# Editing an antibody Fv against Cytophagia DnaJ

The target was the molecular chaperone DnaJ from Cytophagia, possibly one domain of it: MTWKEYLISKKIDPDRFKSGNNRLFREFDLLFSQVHPDSFTAQKLYLINKIRRLYKLEPEDKKTVEAPAKKPKPKMAPRIKK

The starting Fv, numbered sequentially along each chain, was: VH: QVQLQESGPGLVKPSETLSLTCTVSGGSISSEFIEWGWIRQPPGKGLEWIGSILGEEPTDYNPSLKSRVTISVDTSKNQFSLKMNSMTAADTAVYYCARDGNTFGSPLSDSDVDGFAYWGQGTLVTVSS VL: QSALTQPPSVSGAPGQRVAISCTGSSADSDDEILWHWYQQLPRTAPKLLIYGSSNRPSGVPDRFSGSQSGTSASLVITGLQPEDEADYFCQSDDGFTGLYVFGTGTKVTVL

Predicted structure:
């Protein structure tokens, strides 16, 4: 599983993240390459949650390994949605 | 070490707008992934999250308050502010500003925590005619 | 917008164990909900006690522990001390919606 595939599975737009903060994008990519994806999630979920709030994946890019979470309304637009 | 200090009027008339400012010292408010929040507590009651700003945007608001709340940032003064319109007696509370414990300094570091780790001292706002 | 449900009060003698439940809405079970706990001593600002459901910030004694199961969280205080007499609030952190909800609060009384 690639870093971009992981981001999509967590409903994060990889291109927006890479453009928005390329340093963190690359540092997370490095960390992700060193651990199993489940271990990465267990260790970093609170950071991934904040990255999602900033760089939310739009619906047409929803090619994920996992189905979208059922409860939340998709935040695809407007959490930027103020 | 990060410190937060609320400032603003302690008394607001009904229907008026509350304006509070949180001054941040010991750290920069413009840090990208840091969350800054406003929380209030009516006397003798529980905590209520009002809203937060993550980096510069987006801003998240408590849905029950969203129609009358605005949170903004002034990076030149290292401050973030709360405006709440149409104040009523039910809005009498201690108002806190707070910051999460996350810095995103390096994702390879385990020094970050989450949740609201830094709080101002709180300021009582009374709504009275 | 409903607060998370906590018992209004619990009490115990010094050295005893108390537990505080936090139940609420609303996240689906495979989820990015994290839970935080705050201690509030009289006339002070809240203090972060537990973050991410079970982690203690530096300086928090290990007699405080947190856990989650489904849409619920629990705070346990073992070896109860007089200084633990305070109000305790849970907070849900919905990582998908970005919304936070505090619990109704629990007053811990040390007998």
């Amino acid at each position: 599983m690639t870093w971009k595939e992981y981001l999509i599975s967590k409903k994060i737009d990889p291109d927006r993240f890479k453009s928005g903060n390329n340093r963190l994008f690359r540092e997370f990519d490095l960390l992700f390459s060193q651990v199993h994806p489940d271990s990465f999630t267990a260790q970093k979920l609170y950071l991934i949650n904040k990255i999602r709030r900033l760089y939310k994946l739009e619906p047409e890019d929803k090619k994920t390994v996992e189905a979208p979470a059922k409860k939340p309304k998709p935040k695809m637009a407007p959490r930027i949605k103020k | 070490q990060v410190q937060l200090q609320e400032s603003g009027p302690g008394l607001v008339k009904p229907s008026e707008t509350l304006s509070l400012t949180c001054t941040v010292s010991g750290g920069s408010i413009s840090s990208e992934f840091i969350e800054w929040g406003w929380i209030r507590q009516p006397p003798g009651k529980g905590l209520e999250w009002i809203g937060s700003i993550l980096g510069e945007e987006p801003t998240d608001y408590n849905p029950s308050l969203k129609s009358r709340v605005t949170i903004s940032v002034d990076t030149s003064k290292n401050q973030f502010s709360l405006k709440m319109n149409s104040m009523t007696a039910a809005d009498t509370a201690v108002y806190y500003c707070a910051r999460d414990g996350n810095t995103f300094g390096s994702p390879l570091s385990d020094s970050d925590v989450d949740g609201f780790a830094y709080w101002g001292q709180g300021t009582l706002v009374t709504v009275s005619s | 917008q409903s607060a998370l449900t906590q018992p209004p009060s619990v009490s115990g003698a010094p050295g005893q164990r108390v537990a505080i439940s936090c139940t609420g809405s609303s996240a689906d079970s495979d989820d990015e909900i994290l839970w935080h706990w705050y201690q509030q001593l009289p006339r002070t600002a809240p203090k972060l006690l537990i973050y991410g459901s079970s982690n203690r910030p530096s300086g928090v004694p290990d007699r405080f522990s947190g856990s989650q199961s489904g849409t619920s969280a629990s705070l346990v205080i073992t070896g109860l001390q007089p200084e633990d007499e305070a109000d305790y609030f849970c907070q849900s952190d919905d990582g998908f919606t970005g919304l936070y909800v505090f619990g109704t609060g629990t007053k811990v009384t040390v007998l």

All structures and effects on binding were computed, not measured.

## Heavy CDR3 and its neighbours

The first mutant combined heavy D60K/N102R/S106K with light D28E. Heavy Asp60 had formed a salt bridge with target Arg53, heavy Asn102 and Ser106 had grazed the target, and light Asp28 had lacked steady contact. The mutant was predicted to engage the target less tightly than the starting design, which remained the current lead. No reliable binding mode emerged, perhaps because the added positive charge faced a surface already rich in lysine and arginine.

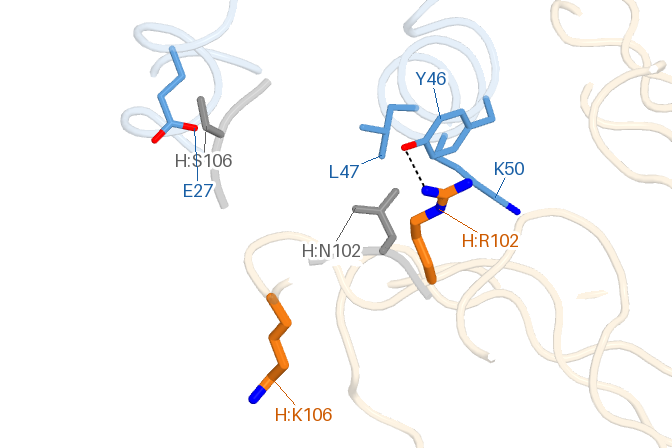
Heavy N102R/S106K is shown with target Glu27, Tyr46, Leu47 and Lys50, with old side chains gray, new ones orange and target residues blue. Dashes in these pictures mark polar contacts in a single prediction; the text counts only contacts that most of the models share.

Heavy G105V/P107A/L108F/D114S reworked CDR3. Heavy Gly105 had bonded to target Arg23 through backbone, while heavy Pro107 had rested against target Leu24, Glu27 and Phe28, heavy Leu108 against target Leu31, and heavy Asp114 against target Tyr46. These edits improved predicted affinity and were carried forward. The binder resettled, heavy Ala107 added a backbone hydrogen bond to target Glu27, and heavy Phe108 spread across target Glu27, Leu30 and Leu31. Broader coverage of this helix plausibly helped, although no edit was isolated.

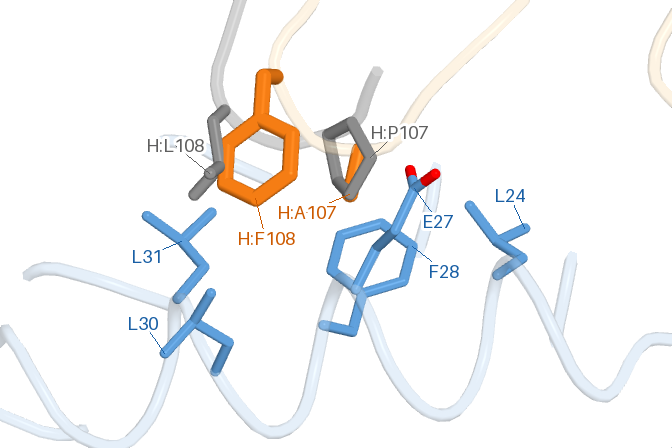
Heavy P107A/L108F is shown with target Leu24, Glu27, Phe28, Leu30 and Leu31.

Next came heavy D60T/F104Y/G115V with light L34A. Heavy Phe104 had lain against target Leu24 and Leu47, and light Leu34 against target Leu45 and Tyr46; heavy Asp60 and Gly115 had made little contact or none. The changes decreased predicted affinity. Heavy Tyr104 left the leucines to hydrogen-bond with target Arg23, and light Ala34 no longer reached the target. Lost hydrophobic packing was the likely cost.

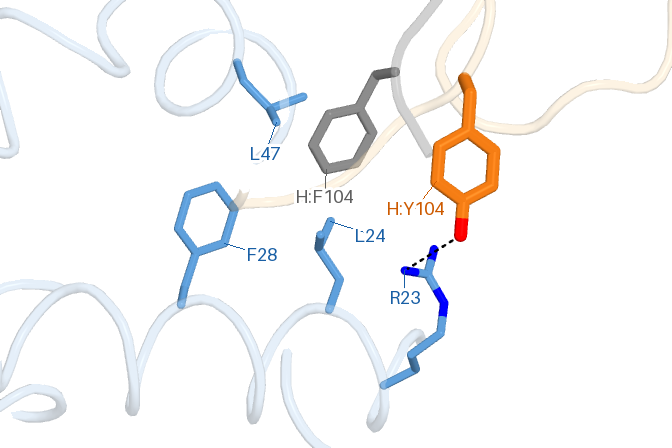
Heavy F104Y is shown with target Arg23, Leu24, Phe28 and Leu47.

## The light loops and target Arg52 and Arg53

Heavy I34L and light D31Y replaced an isoleucine that had skimmed target Lys50 and an aspartate without a steady partner. The computed verdict was a gain, and this mutant became the current lead. Light Tyr31 hydrogen-bonded to target Asn49 and lay against target Arg52, whose flat guanidinium group suits an aromatic neighbour. The binder moved, and heavy Ser109 gained a backbone bond to target Lys44. Together these apparently outweighed the loss of light Glu32's salt bridges.

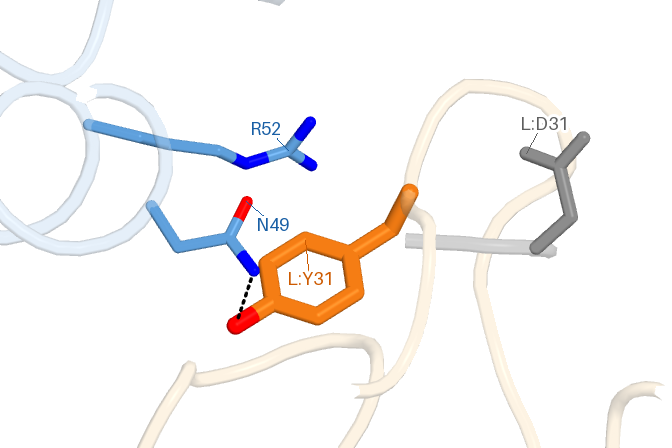
Light D31Y is shown with target Asn49 and Arg52, with the old binder laid onto the new pose.

Heavy P58T/S111N came with light Y100K. Of the old residues, only light Tyr100 had held steady contact, a hydrogen bond to target Arg53. The edits produced tighter predicted binding and were kept. Light Lys100 put a like charge beside that arginine, so its own contacts did not explain the gain. New packing elsewhere, heavy Leu54 against target Arg53 and light Phe96 against target Lys56, may have compensated, as may a backbone bond from heavy Asp100 to target Lys50.

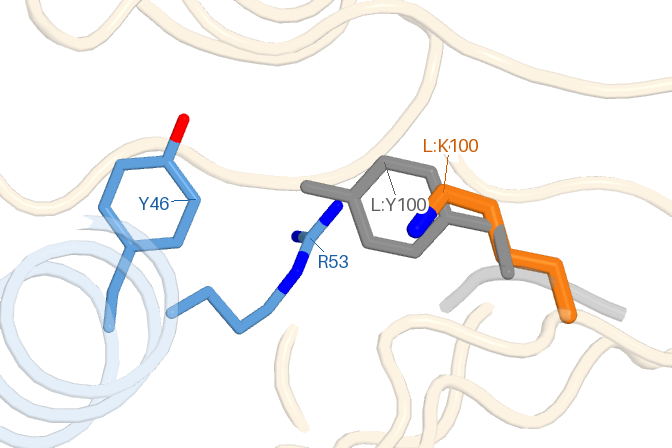
Light Y100K is shown with target Tyr46 and Arg53.

Heavy T58I was paired with light G95F/F96R. Heavy Thr58 had brushed target Arg53 and Leu54, light Gly95 had made a backbone bond to target Arg52, and light Phe96 had leaned on target Arg52 and Lys56. This mutant was predicted to bind far less tightly than the current lead. Heavy Ile58 and light Phe95 found packing partners, but the backbone bond vanished and light Arg96 lost contact, probably repelled by the basic residues that the ring had covered.

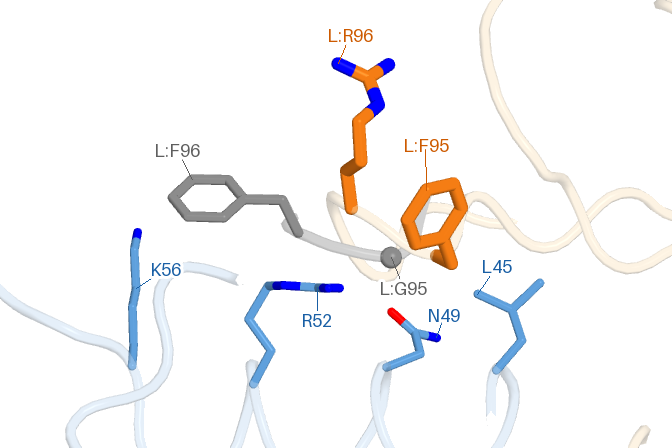
Light G95F/F96R is shown with target Leu45, Asn49, Arg52 and Lys56.

## Around target Lys50

Heavy L54F/D60S and light K100I surrounded target Arg53. Heavy Leu54 had nestled against target Lys50, Arg53 and Leu54, heavy Asp60 had paired with the arginine, and light Lys100 had sat nearby. The edits weakened predicted affinity. Heavy Phe54 kept the same partners and light Ile100 removed the like charge, but heavy Ser60 offered only a hydrogen bond. Losing the salt bridge, or fitting in the larger ring, may have outweighed that relief.

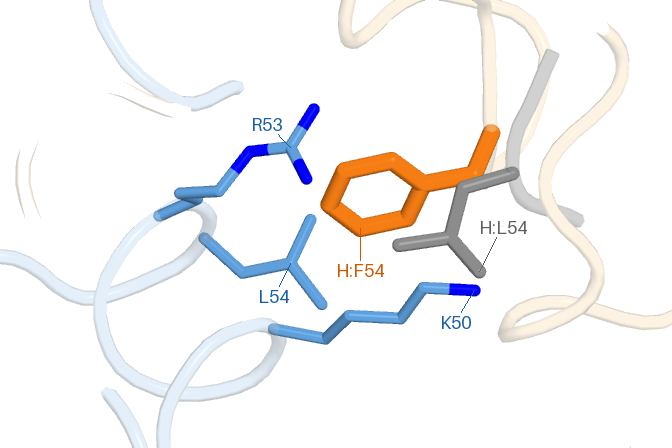
Heavy L54F is shown with target Lys50, Arg53 and Leu54.

Heavy D100E/F104P and light Y31K followed. Heavy Asp100 had bonded to target Tyr46 and Lys50, heavy Phe104 had covered target Leu24 and Leu47, and light Tyr31 had met target Lys11 and Arg52. The changes decreased predicted affinity. Heavy Glu100 preserved the salt bridge to target Lys50, but heavy Pro104 only grazed target Leu47 and light Lys31 disengaged. The missing aromatic rings seemed the likelier cause.

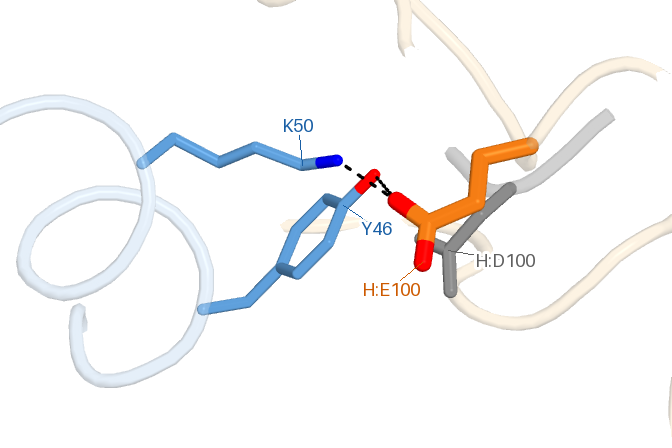
Heavy D100E is shown with target Tyr46 and Lys50.

The next mutant carried heavy F33Y/L54F and light L34H. Heavy Phe33 had sat among target Leu24, Leu47, Lys50, Ile51 and Leu54, heavy Leu54 beside target Lys50, Arg53 and Leu54, and light Leu34 against target Leu45 and Tyr46. The computed verdict was a large loss. Heavy Tyr33 hydrogen-bonded to target Asn21 but stopped packing against target Lys50 and Ile51, while the other replacements kept their partners. A hydroxyl may have fitted this greasy site poorly, though the contacts hardly explained so large a drop.

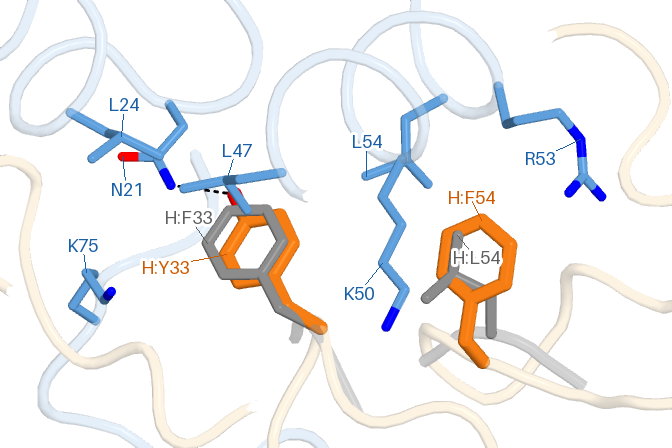
Heavy F33Y/L54F is shown with target Asn21, Leu24, Leu47, Lys50, Arg53 and Leu54.

Heavy L54A/G101L/S109K and light G95D altered the same heavy leucine, along with residues that had made backbone bonds: heavy Gly101 to target Tyr46, heavy Ser109 to target Lys44, and light Gly95 to target Arg52. The result was far weaker predicted binding. The complex could not be modelled reliably, leaving the cause uncertain. Glycine permits backbone shapes that other residues resist, so the loops may have been distorted.

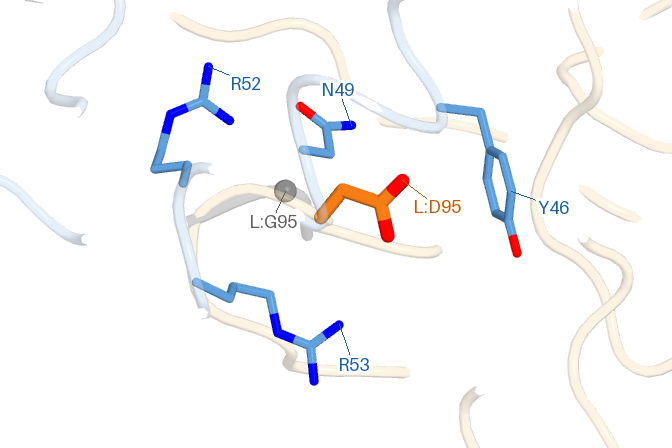
Light G95D is shown with target Tyr46, Asn49, Arg52 and Arg53, with the mutant laid onto the earlier pose.

Heavy L54Y/N111I/S114Q again changed the leucine beside target Lys50, Arg53 and Leu54. Heavy Asn111 had lacked steady contact, and heavy Ser114 had touched target Tyr46. The mutant was expected to engage the target far less tightly than the current lead. The binder shifted, heavy Tyr54 lost target Leu54, and heavy Asp100 lost its backbone bond to target Lys50. That bond had also disappeared in both heavy Phe54 mutants, suggesting that a ring crowded this spot.

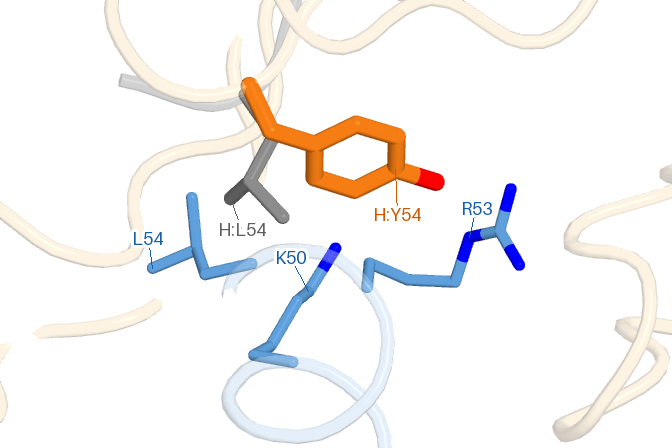
Heavy L54Y is shown with target Lys50, Arg53 and Leu54.

## Heavy CDR1 and the stretch facing target Tyr46

Heavy S31G/L34I/E57D/V113T, which restored the original isoleucine, changed peripheral residues. Heavy Ser31 had lacked steady contact, while heavy Leu34, Glu57 and Val113 had brushed target Lys50, Lys75 and Tyr46, respectively. The edits improved predicted affinity, giving a new current lead. None of the replacements made substantial contact. Instead the binder resettled, and heavy Asp112 met target Lys44 and hydrogen-bonded to the backbone of target Leu45 and Tyr46. The benefit was probably indirect, since a carboxylate suits the exposed amides at the start of a helix.

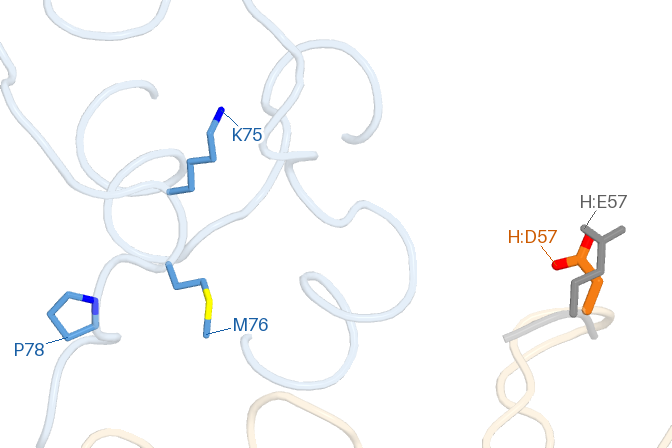
Heavy E57D is shown with target Lys75, Met76 and Pro78.

Heavy D100S/F108I/T113N came with light D30E. Heavy Asp100 had paired with target Lys50, and heavy Phe108 had covered target Glu27, Leu30 and Leu31; the other two had made little contact or none. The changes decreased predicted affinity. The salt bridge disappeared, heavy Ile108 left its patch, and heavy Phe104 slipped off target Leu24 and Leu47. Both charge pairing and packing likely suffered.

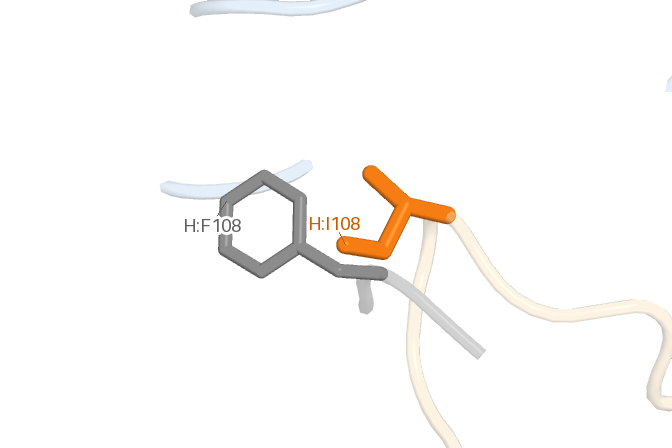
Heavy F108I is shown with the old binder laid onto the new pose and no target residue close enough to draw.

Heavy F33N/D112W replaced the phenylalanine among the target's leucines and the aspartate bonded to the backbone of target Leu45, Tyr46 and Leu47. The computed verdict was a loss. Heavy Asn33 merely skimmed target Leu54, and heavy Trp112 touched target Leu47 without those hydrogen bonds. Each edit apparently put unsuitable chemistry at its site, though their shares could not be separated.

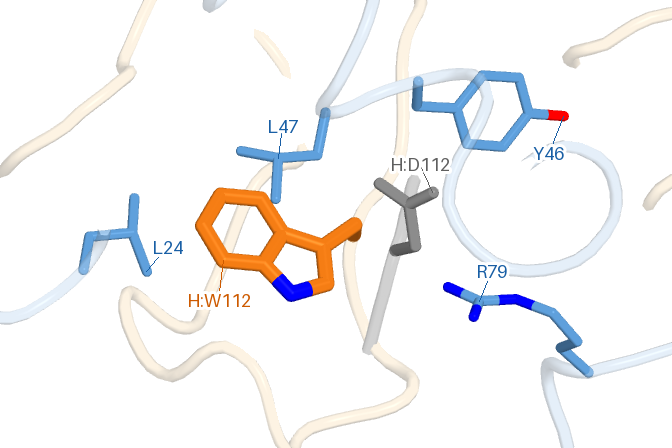
Heavy D112W is shown with target Leu24, Tyr46, Leu47 and Arg79, with the old binder laid onto the new pose.

Heavy E32Y/F33L/T58W was joined by light G52Y. Heavy Glu32 had hydrogen-bonded to target Asn21 and Tyr55, beside heavy Phe33 in its hydrophobic site. Heavy Thr58 had touched target Arg53, and light Gly52 had grazed target Tyr46. The edits produced weaker predicted binding. The new rings all found partners, but heavy Leu33 lost the target's leucines and heavy Asp112 lost bonds to the target's backbone as the binder moved. Extra peripheral contact apparently could not replace those central ones.

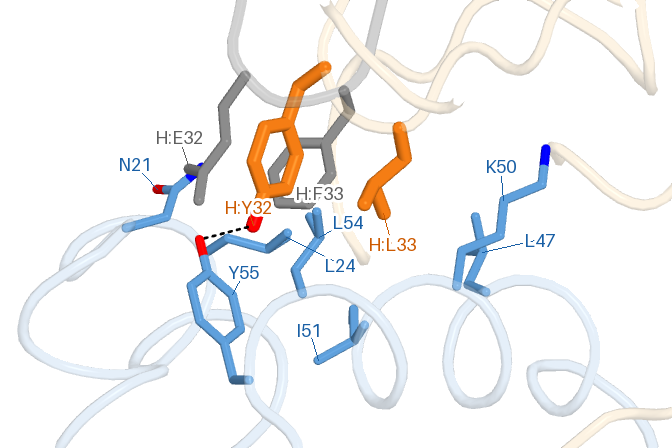
Heavy F33L/E32Y is shown with target Asn21, Leu24, Leu47, Lys50, Ile51, Leu54 and Tyr55.

Heavy D100K and light S29E/E32Y changed the acidic partner of target Lys50, a serine without steady contact, and a glutamate resting against target Leu45. The mutant was predicted to bind far less tightly than the current lead. Heavy Lys100 and light Tyr32 made only glancing contact, and heavy Phe104 and Asp112 both loosened. Turning a salt bridge into a pair of like charges was the likeliest cause.

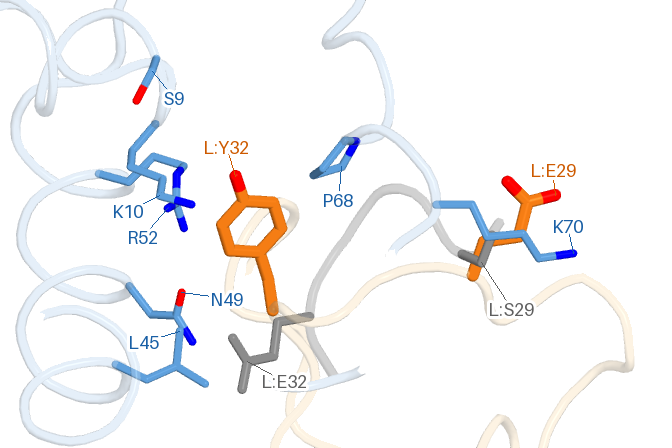
Light E32Y/S29E is shown with target Lys10, Leu45, Asn49 and Arg52, with the old binder laid onto the new pose.

Heavy F33G/D112W/T113A and light S29E revisited the phenylalanine among the target's leucines and the aspartate bonded to its backbone; the other two positions had made little contact or none. The edits greatly weakened predicted affinity. Heavy Gly33 kept only a backbone bond to target Lys50, and heavy Trp112 lay against target Tyr46 and Leu47 without hydrogen bonds. Glycine probably left the hydrophobic site empty.

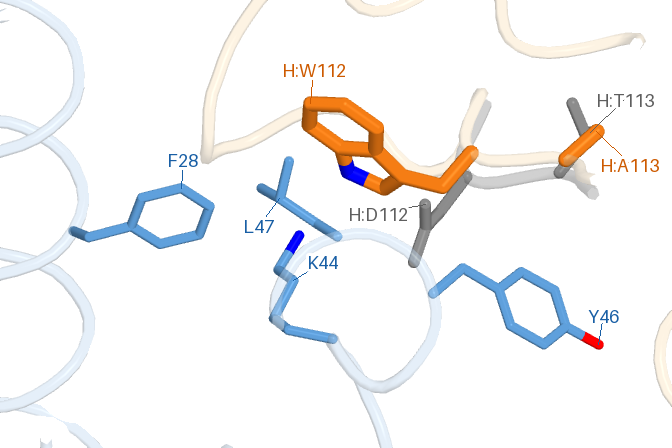
Heavy D112W/T113A is shown with target Phe28, Lys44, Tyr46 and Leu47, with the old binder laid onto the new pose.

## The interface as a whole

The best design carried heavy S31G/E57D/P58T/G105V/P107A/L108F/S111N/V113T/D114S and light D31Y/Y100K. Its interface was modelled with confidence, and it was predicted to bind far better than the start.

Its sequence was: VH: QVQLQESGPGLVKPSETLSLTCTVSGGSISGEFIEWGWIRQPPGKGLEWIGSILGEDTTDYNPSLKSRVTISVDTSKNQFSLKMNSMTAADTAVYYCARDGNTFVSAFSDNDTSGFAYWGQGTLVTVSS VL: QSALTQPPSVSGAPGQRVAISCTGSSADSDYEILWHWYQQLPRTAPKLLIYGSSNRPSGVPDRFSGSQSGTSASLVITGLQPEDEADYFCQSDDGFTGLKVFGTGTKVTVL

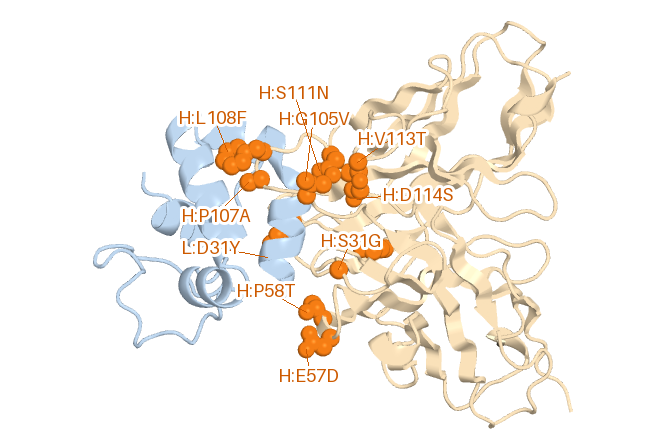
The final complex is shown with the target pale blue, the binder pale orange and side chains differing from the start as orange spheres.

With the caution that edits always came in groups, the predictions favored hydrophobic cover for the target's helices. Heavy Phe33 and Phe104 served the patch around target Leu24 and Leu47, heavy Phe108 covered target Leu30 and Leu31, and heavy Leu54 fitted beside target Lys50, Arg53 and Leu54. Light Leu34 met target Tyr46, and light Phe96 lay against target Arg52 and Lys56.

They also favored well-placed acids: heavy Asp100 for target Lys50, heavy Glu35 and Asp60 for target Arg53, and heavy Asp112 for the backbone of target Leu45 to Leu47. Light Gly95 and heavy Ala107 and Ser109 supplied backbone hydrogen bonds.

The predictions argued against shrinking those phenylalanines or making them polar, placing a ring at heavy position 54, and trading those aspartates for bulk or neutral groups. Added positive charge near the target's basic residues generally fared poorly, although light Lys100 was tolerated.